# Nanobody variants against a PRELI/MSF1 domain from Exophiala

The surface covered by the nanobody lay mainly across β-strands of the target, a PRELI/MSF1 domain-containing protein from Exophiala, and extended onto a neighboring loop. It mixed leucine, tyrosine and methionine side chains with polar and charged groups. All structures and binding effects described here were computed, not measured.

Target sequence: MKIFSSTYTFDYSWEEVTTNNWRKYCPWNDKASHVLGVDTLSRHVDAATGILRTERLITCKQNAPQWVLTILGGETTSYVYEVSYVDPTTKKVTMVSTNMTWSNLLQCRETVVYQPSTSDANGKTEFKQEAKIVALCGGWQKIRTKIEEASVERFRENAARGREGFEMVLEMSRRVFGEERERLQLGQAIVI

Starting nanobody sequence: QVQLVESGGGVVQPGRSLRLSCAASGSIYGVLRMGWYRQAPGKQRELVASINGAGSYINYADSVKGRFTISRDNSKNTMYLQMNSLKPEDTAVYYCYAIASTNRNPLPPNLNLYWGQGTQVTVSS

The two are predicted to dock like this:
């Protein structure tokens, strides 16, 4: 088993981050070009807790190294199952995802948490990411270890790209919301 | 091995109904979610309807809301798609899918995605 961990601070409020999280896979985000499709399988709010639960199936272009594709069967499309929880009371977003492609041979489980930064709860959001990668294929331990190492490296690269893309989404959203608020304020002043 | 077998496709006139079935068989420990995708010639596949194992969380594509109903019969391990008021735009190959575990006690759970072979639905006058 190999583990990847990362922490990061977004200079955006928790409300900005949670409002825009579903947009990180939008077509205009060029840092998510490996994502071919995102399907919402369910979405509901728990009446008792107010927690929003969303299930997604994410379709991705497979970009594994050729030697990995040869060992694992050469699939060109991969599927990821993601469940997210948005808890407005605790201001916590938890996202858990797992691969659906080659899951009998390789398991990758990711947990992401967003919450307000302790240093600036109104202006910054803490991002915590952990991925656990386990080769489940039979055969030599050395081969399993090499597959896990290659998968962690691939995951690290994709995680950095995804974070950059989400930063771009957040920047775009702040610009659009700022422009819309100015228009609404001017409109209200004119009516008066 | 998990197999999904679709049935109930065919050729119908606009405004008519069809009922699709998807039977799941094999070494299934738990079904997390099942549903239907469709793909018309030259188009990308699209999600049509999705239902969880308990039948409590259902989602429909906007294009089919109010016309299509997804349901499950847990005793037969079978899922249904009732398609009413069919339109020419509904013409596609319909694929059943399932997200399921074949292992009793994995930590973490080992979930897999399974697809059926597809069944043709044609709506034409």
């Amino acid at each position: 088993m190999k583990i990847f961990s990362s922490t990061y601070t977004f200079d955006y409020s928790w409300e900005e981050v949670t409002t825009n999280n579903w947009r990180k896979y939008c077509p205009w985000n060029d840092k998510a070009s490996h994502v071919l499709g995102v399907d919402t399988l369910s979405r509901h709010v728990d009446a008792a807790t107010g927690i929003l639960r969303t299930e997604r199936l994410i379709t991705c272009k497979q970009n594994a190294p050729q030697w990995v594709l040869t060992i694992l069967g050469g699939e060109t499309t991969s599927y990821v199952y993601e469940v997210s929880y948005v808890d407005p009371t605790t201001k916590k977003v938890t996202m858990v995802s797992t691969n659906m492609t080659w899951s009998n041979l390789l398991q990758c489980r990711e947990t992401v948490v967003y919450q307000p930064s302790t240093s600036d709860a109104n202006g910054k959001t803490e991002f915590k990411q952990e991925a656990k990668i386990v080769a489940l294929c039979g055969g030599w331990q050395k081969i399993r270890t090499k597959i896990e190492e290659a998968s962690v490296e691939r995951f690290r690269e994709n995680a950095a790209r995804g974070r950059e893309g989400f930063e771009m989404v957040l920047e775009m959203s702040r610009r659009v919301f700022g422009e819309e608020r100015e228009r609404l304020q001017l409109g209200q002043a004119i009516v008066i | 091995q998990v197999q999904l077998v679709e049935s109930g496709g065919g050729v119908v006139q606009p405004g008519r109904s069809l009922r699709l079935s998807c039977a799941a068989s094999g070494s299934i420990y738990g079904v997390l979610r099942m549903g239907w995708y469709r793909q018309a010639p030259g188009k990308q596949r699209e999600l049509v309807a999705s239902i969880n194992g308990a039948g409590s969380y259902i989602n429909y594509a906007d294009s089919v809301k109010g016309r299509f109903t997804i349901s499950r019969d847990n005793s037969k391990n079978t899922m249904y798609l009732q398609m009413n008021s069919l339109k020419p735009e509904d013409t596609a190959v319909y694929y059943c899918y399932a997200i399921a575990s074949t292992n009793r006690n994995p930590l973490p759970p080992n979930l897999n995605l399974y697809w059926g072979q597809g069944t043709q639905v044609t709506v034409s006058s």

Residues are numbered sequentially along each chain, without an antibody numbering scheme. All mutations were in the binder, and each variant was built on and compared with the current lead.

## CDR1 and CDR2 along the Leu41 strand

R33H replaced a CDR1 arginine that lay against target Leu41, hydrogen-bonded to its backbone and to Ser42, and formed a salt bridge with Glu55. The mutation was predicted to boost binding, and the variant became the current lead. His33 rested against target Leu41 and Glu55 and hydrogen-bonded to the latter. A compact ring may fit here with less loss of flexibility than arginine, offsetting the bonds given up.

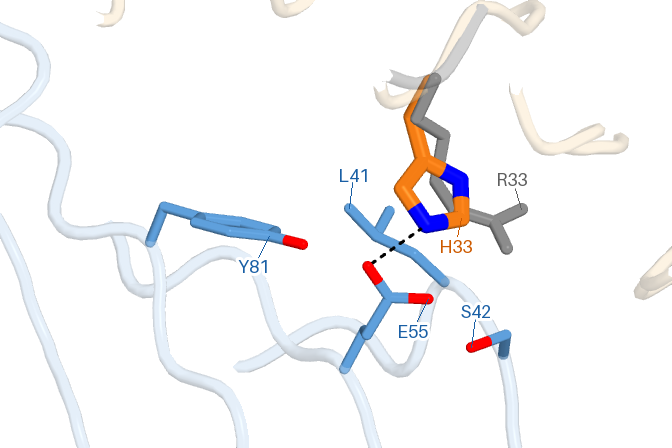
R33H beside target Leu41, Ser42, Glu55 and Tyr81, with the old side chain gray, the new one orange and target residues blue. Here and below, any dashes link polar atoms that lie close in one sampled model; only those that persist from model to model count as bonds in the text.

Y57N changed a CDR2 tyrosine that leaned on target His44. It was predicted to be neutral and was not retained. Asn57 touched target Ser42 and His44 and hydrogen-bonded to the histidine, suggesting that a small polar group could stand in for the ring.

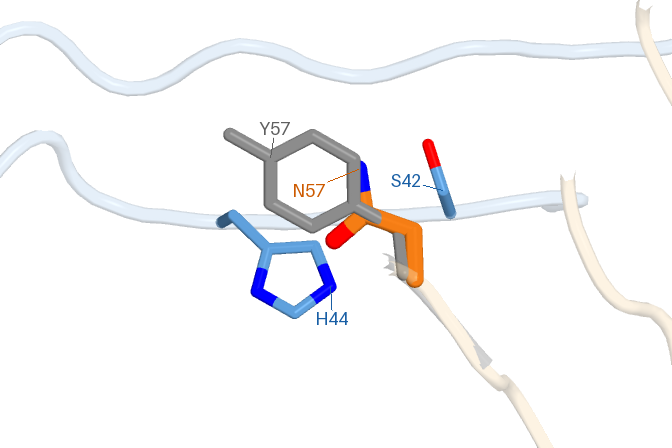
Y57N with target Ser42 and His44.

## CDR3 and CDR1 around Gln107, Tyr81 and Tyr79

P108Y altered a CDR3 proline that only grazed target Gln107 and Arg109. The variant scored level with the current lead, which was kept. Tyr108 reached target Val134 and made a backbone hydrogen bond to Gln107, but binder Leu111 lost contact with target Met100, so gains and losses may have canceled.

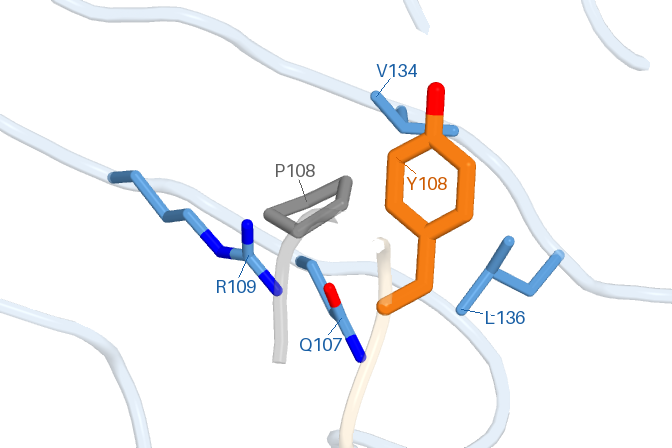
P108Y among target Gln107, Arg109, Val134 and Leu136.

L32F enlarged a CDR1 leucine resting against target Tyr81. Predicted binding was essentially unchanged, and the mutation was dropped. Phe32 merely brushed Tyr81, while binder Leu111 gained contact with target Thr98. The extra bulk apparently found no useful surface.

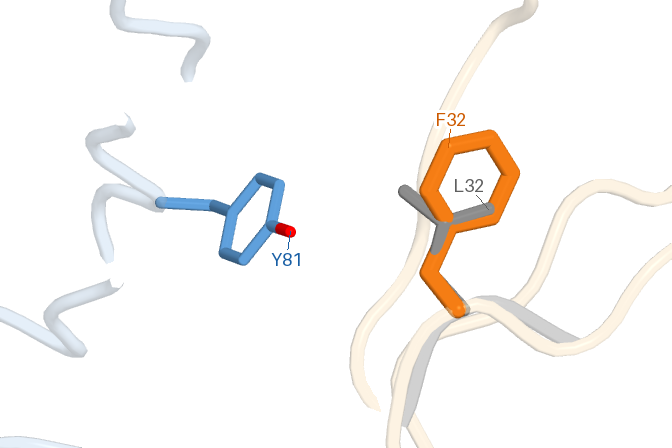
L32F next to target Tyr81.

L113N put an amide in place of a CDR3 leucine nestled against target Leu57, Tyr79 and Met100. The variant was predicted to bind far worse and was discarded. It could not be placed reliably on the target, probably because a polar side chain suited this hydrophobic patch poorly.

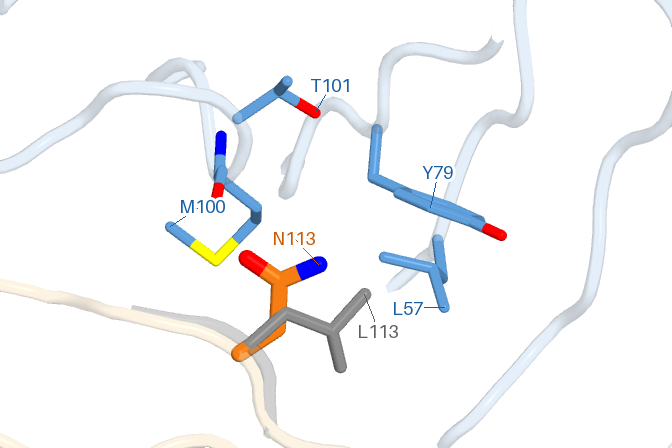
L113N, overlaid on the earlier pose, with target Leu57, Tyr79, Met100 and Thr101.

## CDR2 opposite His44

Y57E introduced a negative charge where the binder's tyrosine met target His44. Its predicted effect was neutral, leaving the current lead in place. Glu57 kept that contact and added a hydrogen bond to His44, but sat near the target's Glu55, where repulsion may have offset any benefit.

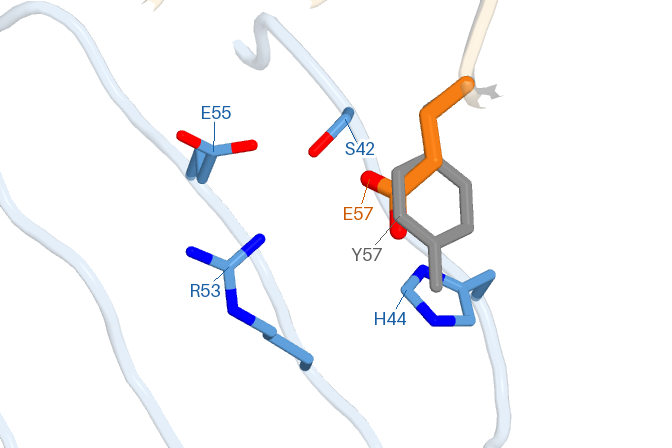
Y57E with target Ser42, His44, Arg53 and Glu55.

Y57W offered target His44 a larger ring in place of the same tyrosine. This variant scored about the same as the current lead and was set aside. Trp57 lay against His44 without gaining other partners, consistent with a tolerant site.

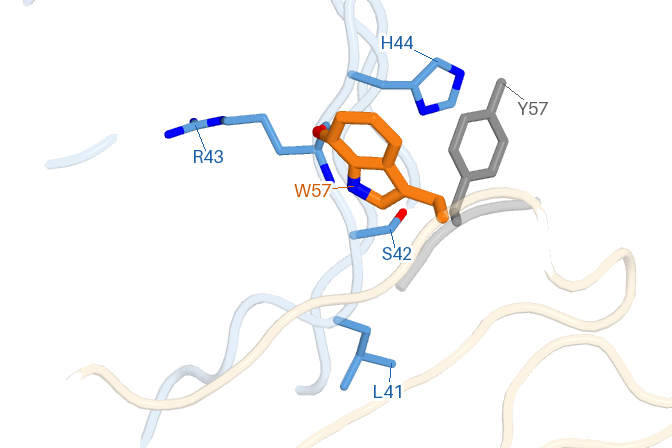
Y57W near target Leu41, Ser42, Arg43 and His44.

## The Ser103 loop, Tyr81 and neighboring strands

L32T/N112H changed the binder leucine touching target Tyr81 and a CDR3 asparagine hydrogen-bonded to target Ser103. The pair was predicted to be beneficial, and both mutations were carried forward. Thr32 still met Tyr81, while His112 kept the hydrogen bond and settled against target Ser103 and Asn104. Binder Leu111 lost its contact with target Met100 and its backbone bond to Ser103. Broader coverage of the polar loop may have helped, although neither mutation was tested alone.

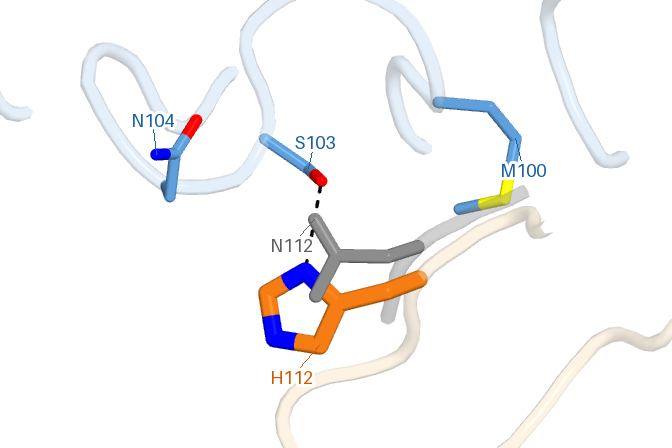
N112H at target Met100, Ser103 and Asn104.

I99Y exchanged a CDR3 isoleucine adjoining target Tyr81 for an aromatic residue. It was predicted to diminish binding sharply and was not kept. No dependable binding arrangement emerged, possibly because the space suited isoleucine's compact, branched shape.

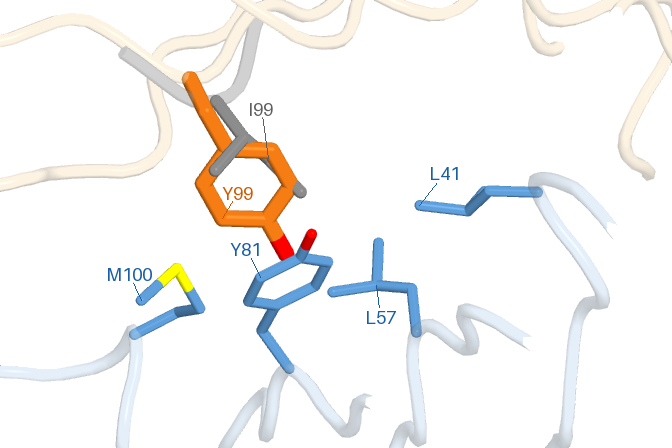
I99Y, overlaid on the earlier pose, with target Leu41, Leu57, Tyr81 and Met100.

Y57D/L111M replaced the binder tyrosine, now hydrogen-bonded to target His44 as well as touching it, and a CDR3 leucine lying against target Tyr81. The combination was predicted to be neutral and was dropped. Asp57 touched target Ser42 and His44 but approached the like charge of Glu55. Met111 preserved the Tyr81 contact, and binder Pro109 gained a backbone hydrogen bond to target Gln107. Methionine seemed an adequate hydrophobic substitute, though opposing effects could not be excluded.

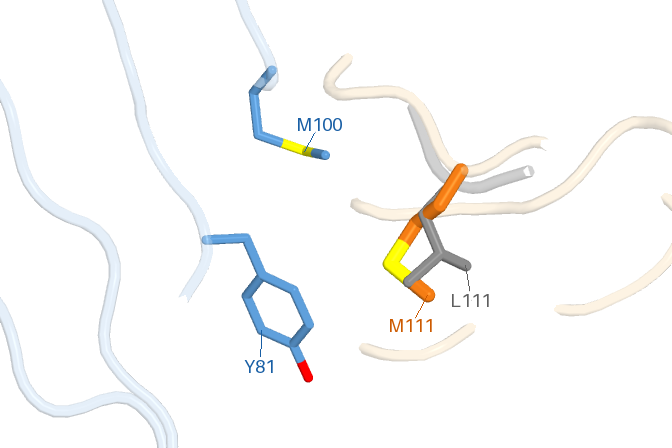
L111M beside target Tyr81 and Met100.

S50K/P109G altered a CDR2 serine that touched target Leu41 and hydrogen-bonded to its backbone, together with a CDR3 proline lacking any stable target contact. The variant scored far below the current lead and was rejected. Lys50 bonded to the backbone of target Thr40 instead, and Gly109 only skimmed Gln107 and Arg109. Binder Asn59 lost its own bond to Thr40, Leu47 parted from target Leu41, and Tyr57 shifted from His44 toward Leu41 and Ser42. Lysine may have crowded its neighbors, or glycine may have loosened CDR3.

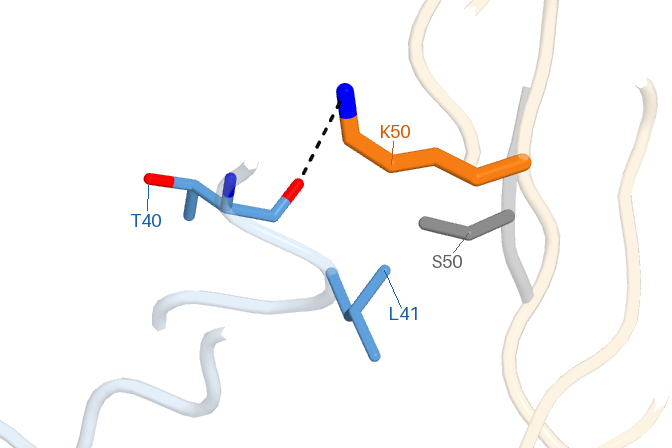
S50K with target Thr40 and Leu41.

N110T/L113W changed a CDR3 asparagine hydrogen-bonded to target Gln107 and the binder leucine covering target Leu57, Tyr79 and Met100. Together they were predicted to be strongly deleterious, so neither was retained. The modelled complex was too uncertain to assign contacts. Tryptophan may have been too bulky for the patch, but its effect was not separated from that of threonine.

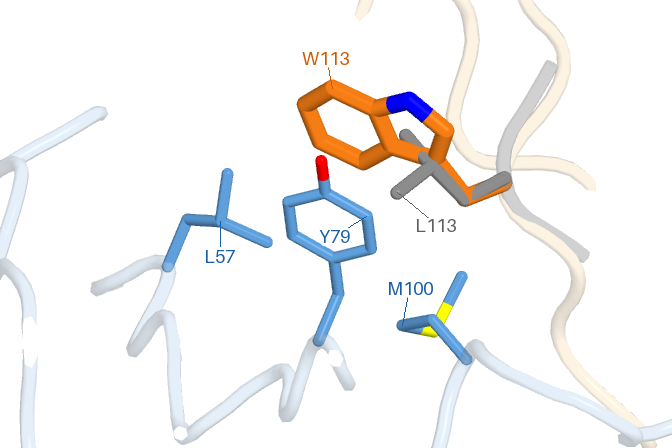
L113W against target Leu57, Tyr79 and Met100.

S50N/I99Y targeted the binder serine bonded to the backbone of target Leu41 and the isoleucine next to target Tyr81. Predicted binding fell steeply, and the current lead stood. The variant had no reliable docked position. Because I99Y alone had done the same, the result said little about Asn50.

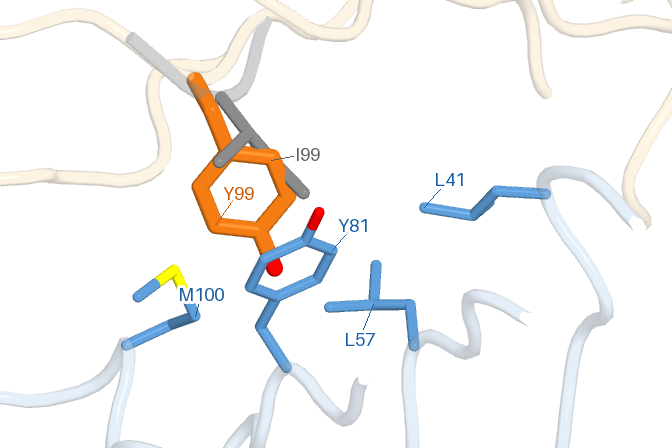
I99Y, overlaid on the earlier pose, amid target Leu41, Leu57, Tyr81 and Met100.

## CDR3 between Gln107 and Tyr79

N110L swapped the binder amide that hydrogen-bonded to target Gln107 for a nonpolar side chain. The variant was predicted to bind about as well as the current lead and was not adopted. Leu110 made only glancing contact with Gln107, implying that the hydrogen bond contributed little.

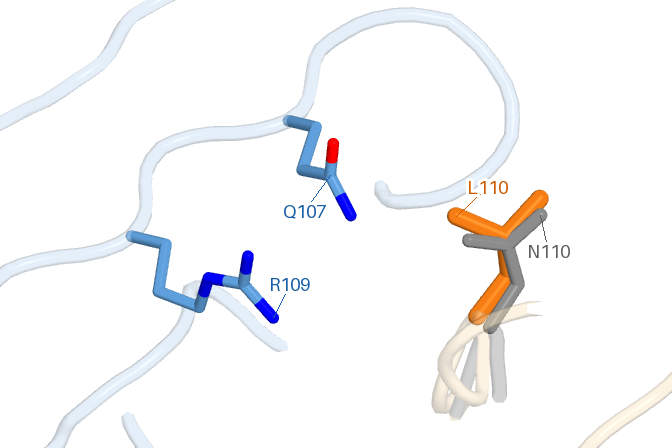
N110L near target Gln107 and Arg109.

I99L/L113R changed the binder isoleucine at target Tyr81 and the leucine at target Leu57, Tyr79 and Met100. This variant scored far below the current lead and was discarded. The nanobody adopted a different pose, with Leu99 against target Leu57 and Tyr79, and Arg113 touching Tyr79 and forming a salt bridge with Glu75. A charge in the hydrophobic patch may have driven the shift, although the altered branching at position 99 could also have contributed.

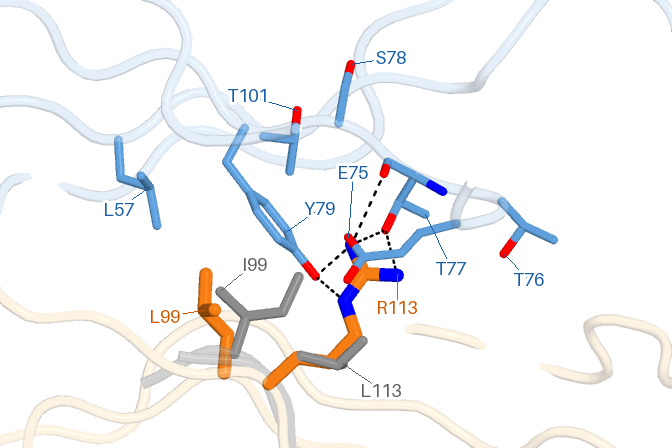
I99L/L113R, with the old binder overlaid on the new pose, near target Leu57, Glu75 and Tyr79.

## The interface as a whole

The best design carried L32T/R33H/N112H. It was predicted to bind far better than the starting nanobody, with moderate confidence in the modelled interface.

Final nanobody sequence: QVQLVESGGGVVQPGRSLRLSCAASGSIYGVTHMGWYRQAPGKQRELVASINGAGSYINYADSVKGRFTISRDNSKNTMYLQMNSLKPEDTAVYYCYAIASTNRNPLPPNLHLYWGQGTQVTVSS

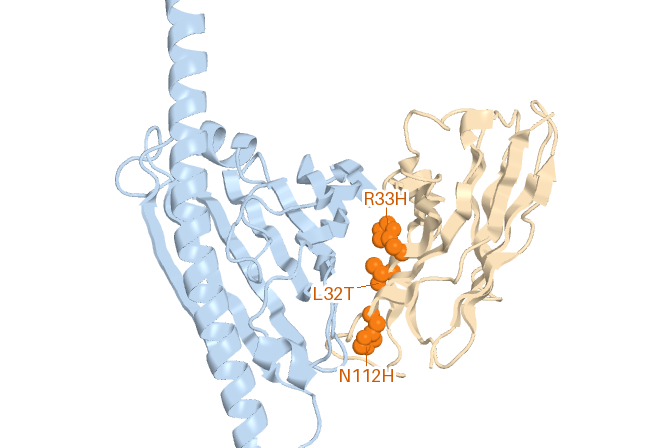
The final complex, with the target pale blue, the binder pale orange and side chains that differ from the start as orange spheres.

The predictions favored compact aliphatic residues on the target's hydrophobic patch: binder Ile99 against Tyr81, and Leu113 against Leu57, Tyr79 and Met100. Around the patch, they favored binder His33 facing target Leu41 and Glu55 and, as a pair, Thr32 at Tyr81 with His112 at Ser103 and Asn104. Binder Ser50 appeared best kept small and able to bond to the target's Leu41 backbone, though it was never mutated alone. Framework Tyr37, Leu47 and Trp115 also contacted the target but were untested.

Binder position 57 tolerated polar, acidic and aromatic residues, and the changes at 108, 110 and 111 brought no predicted gain, even where contacts were added. The predictions argued most directly against tyrosine at 99 and asparagine at 113. On evidence from double mutants, they also disfavored bulky or charged residues at 113 and lysine at 50 combined with glycine at 109.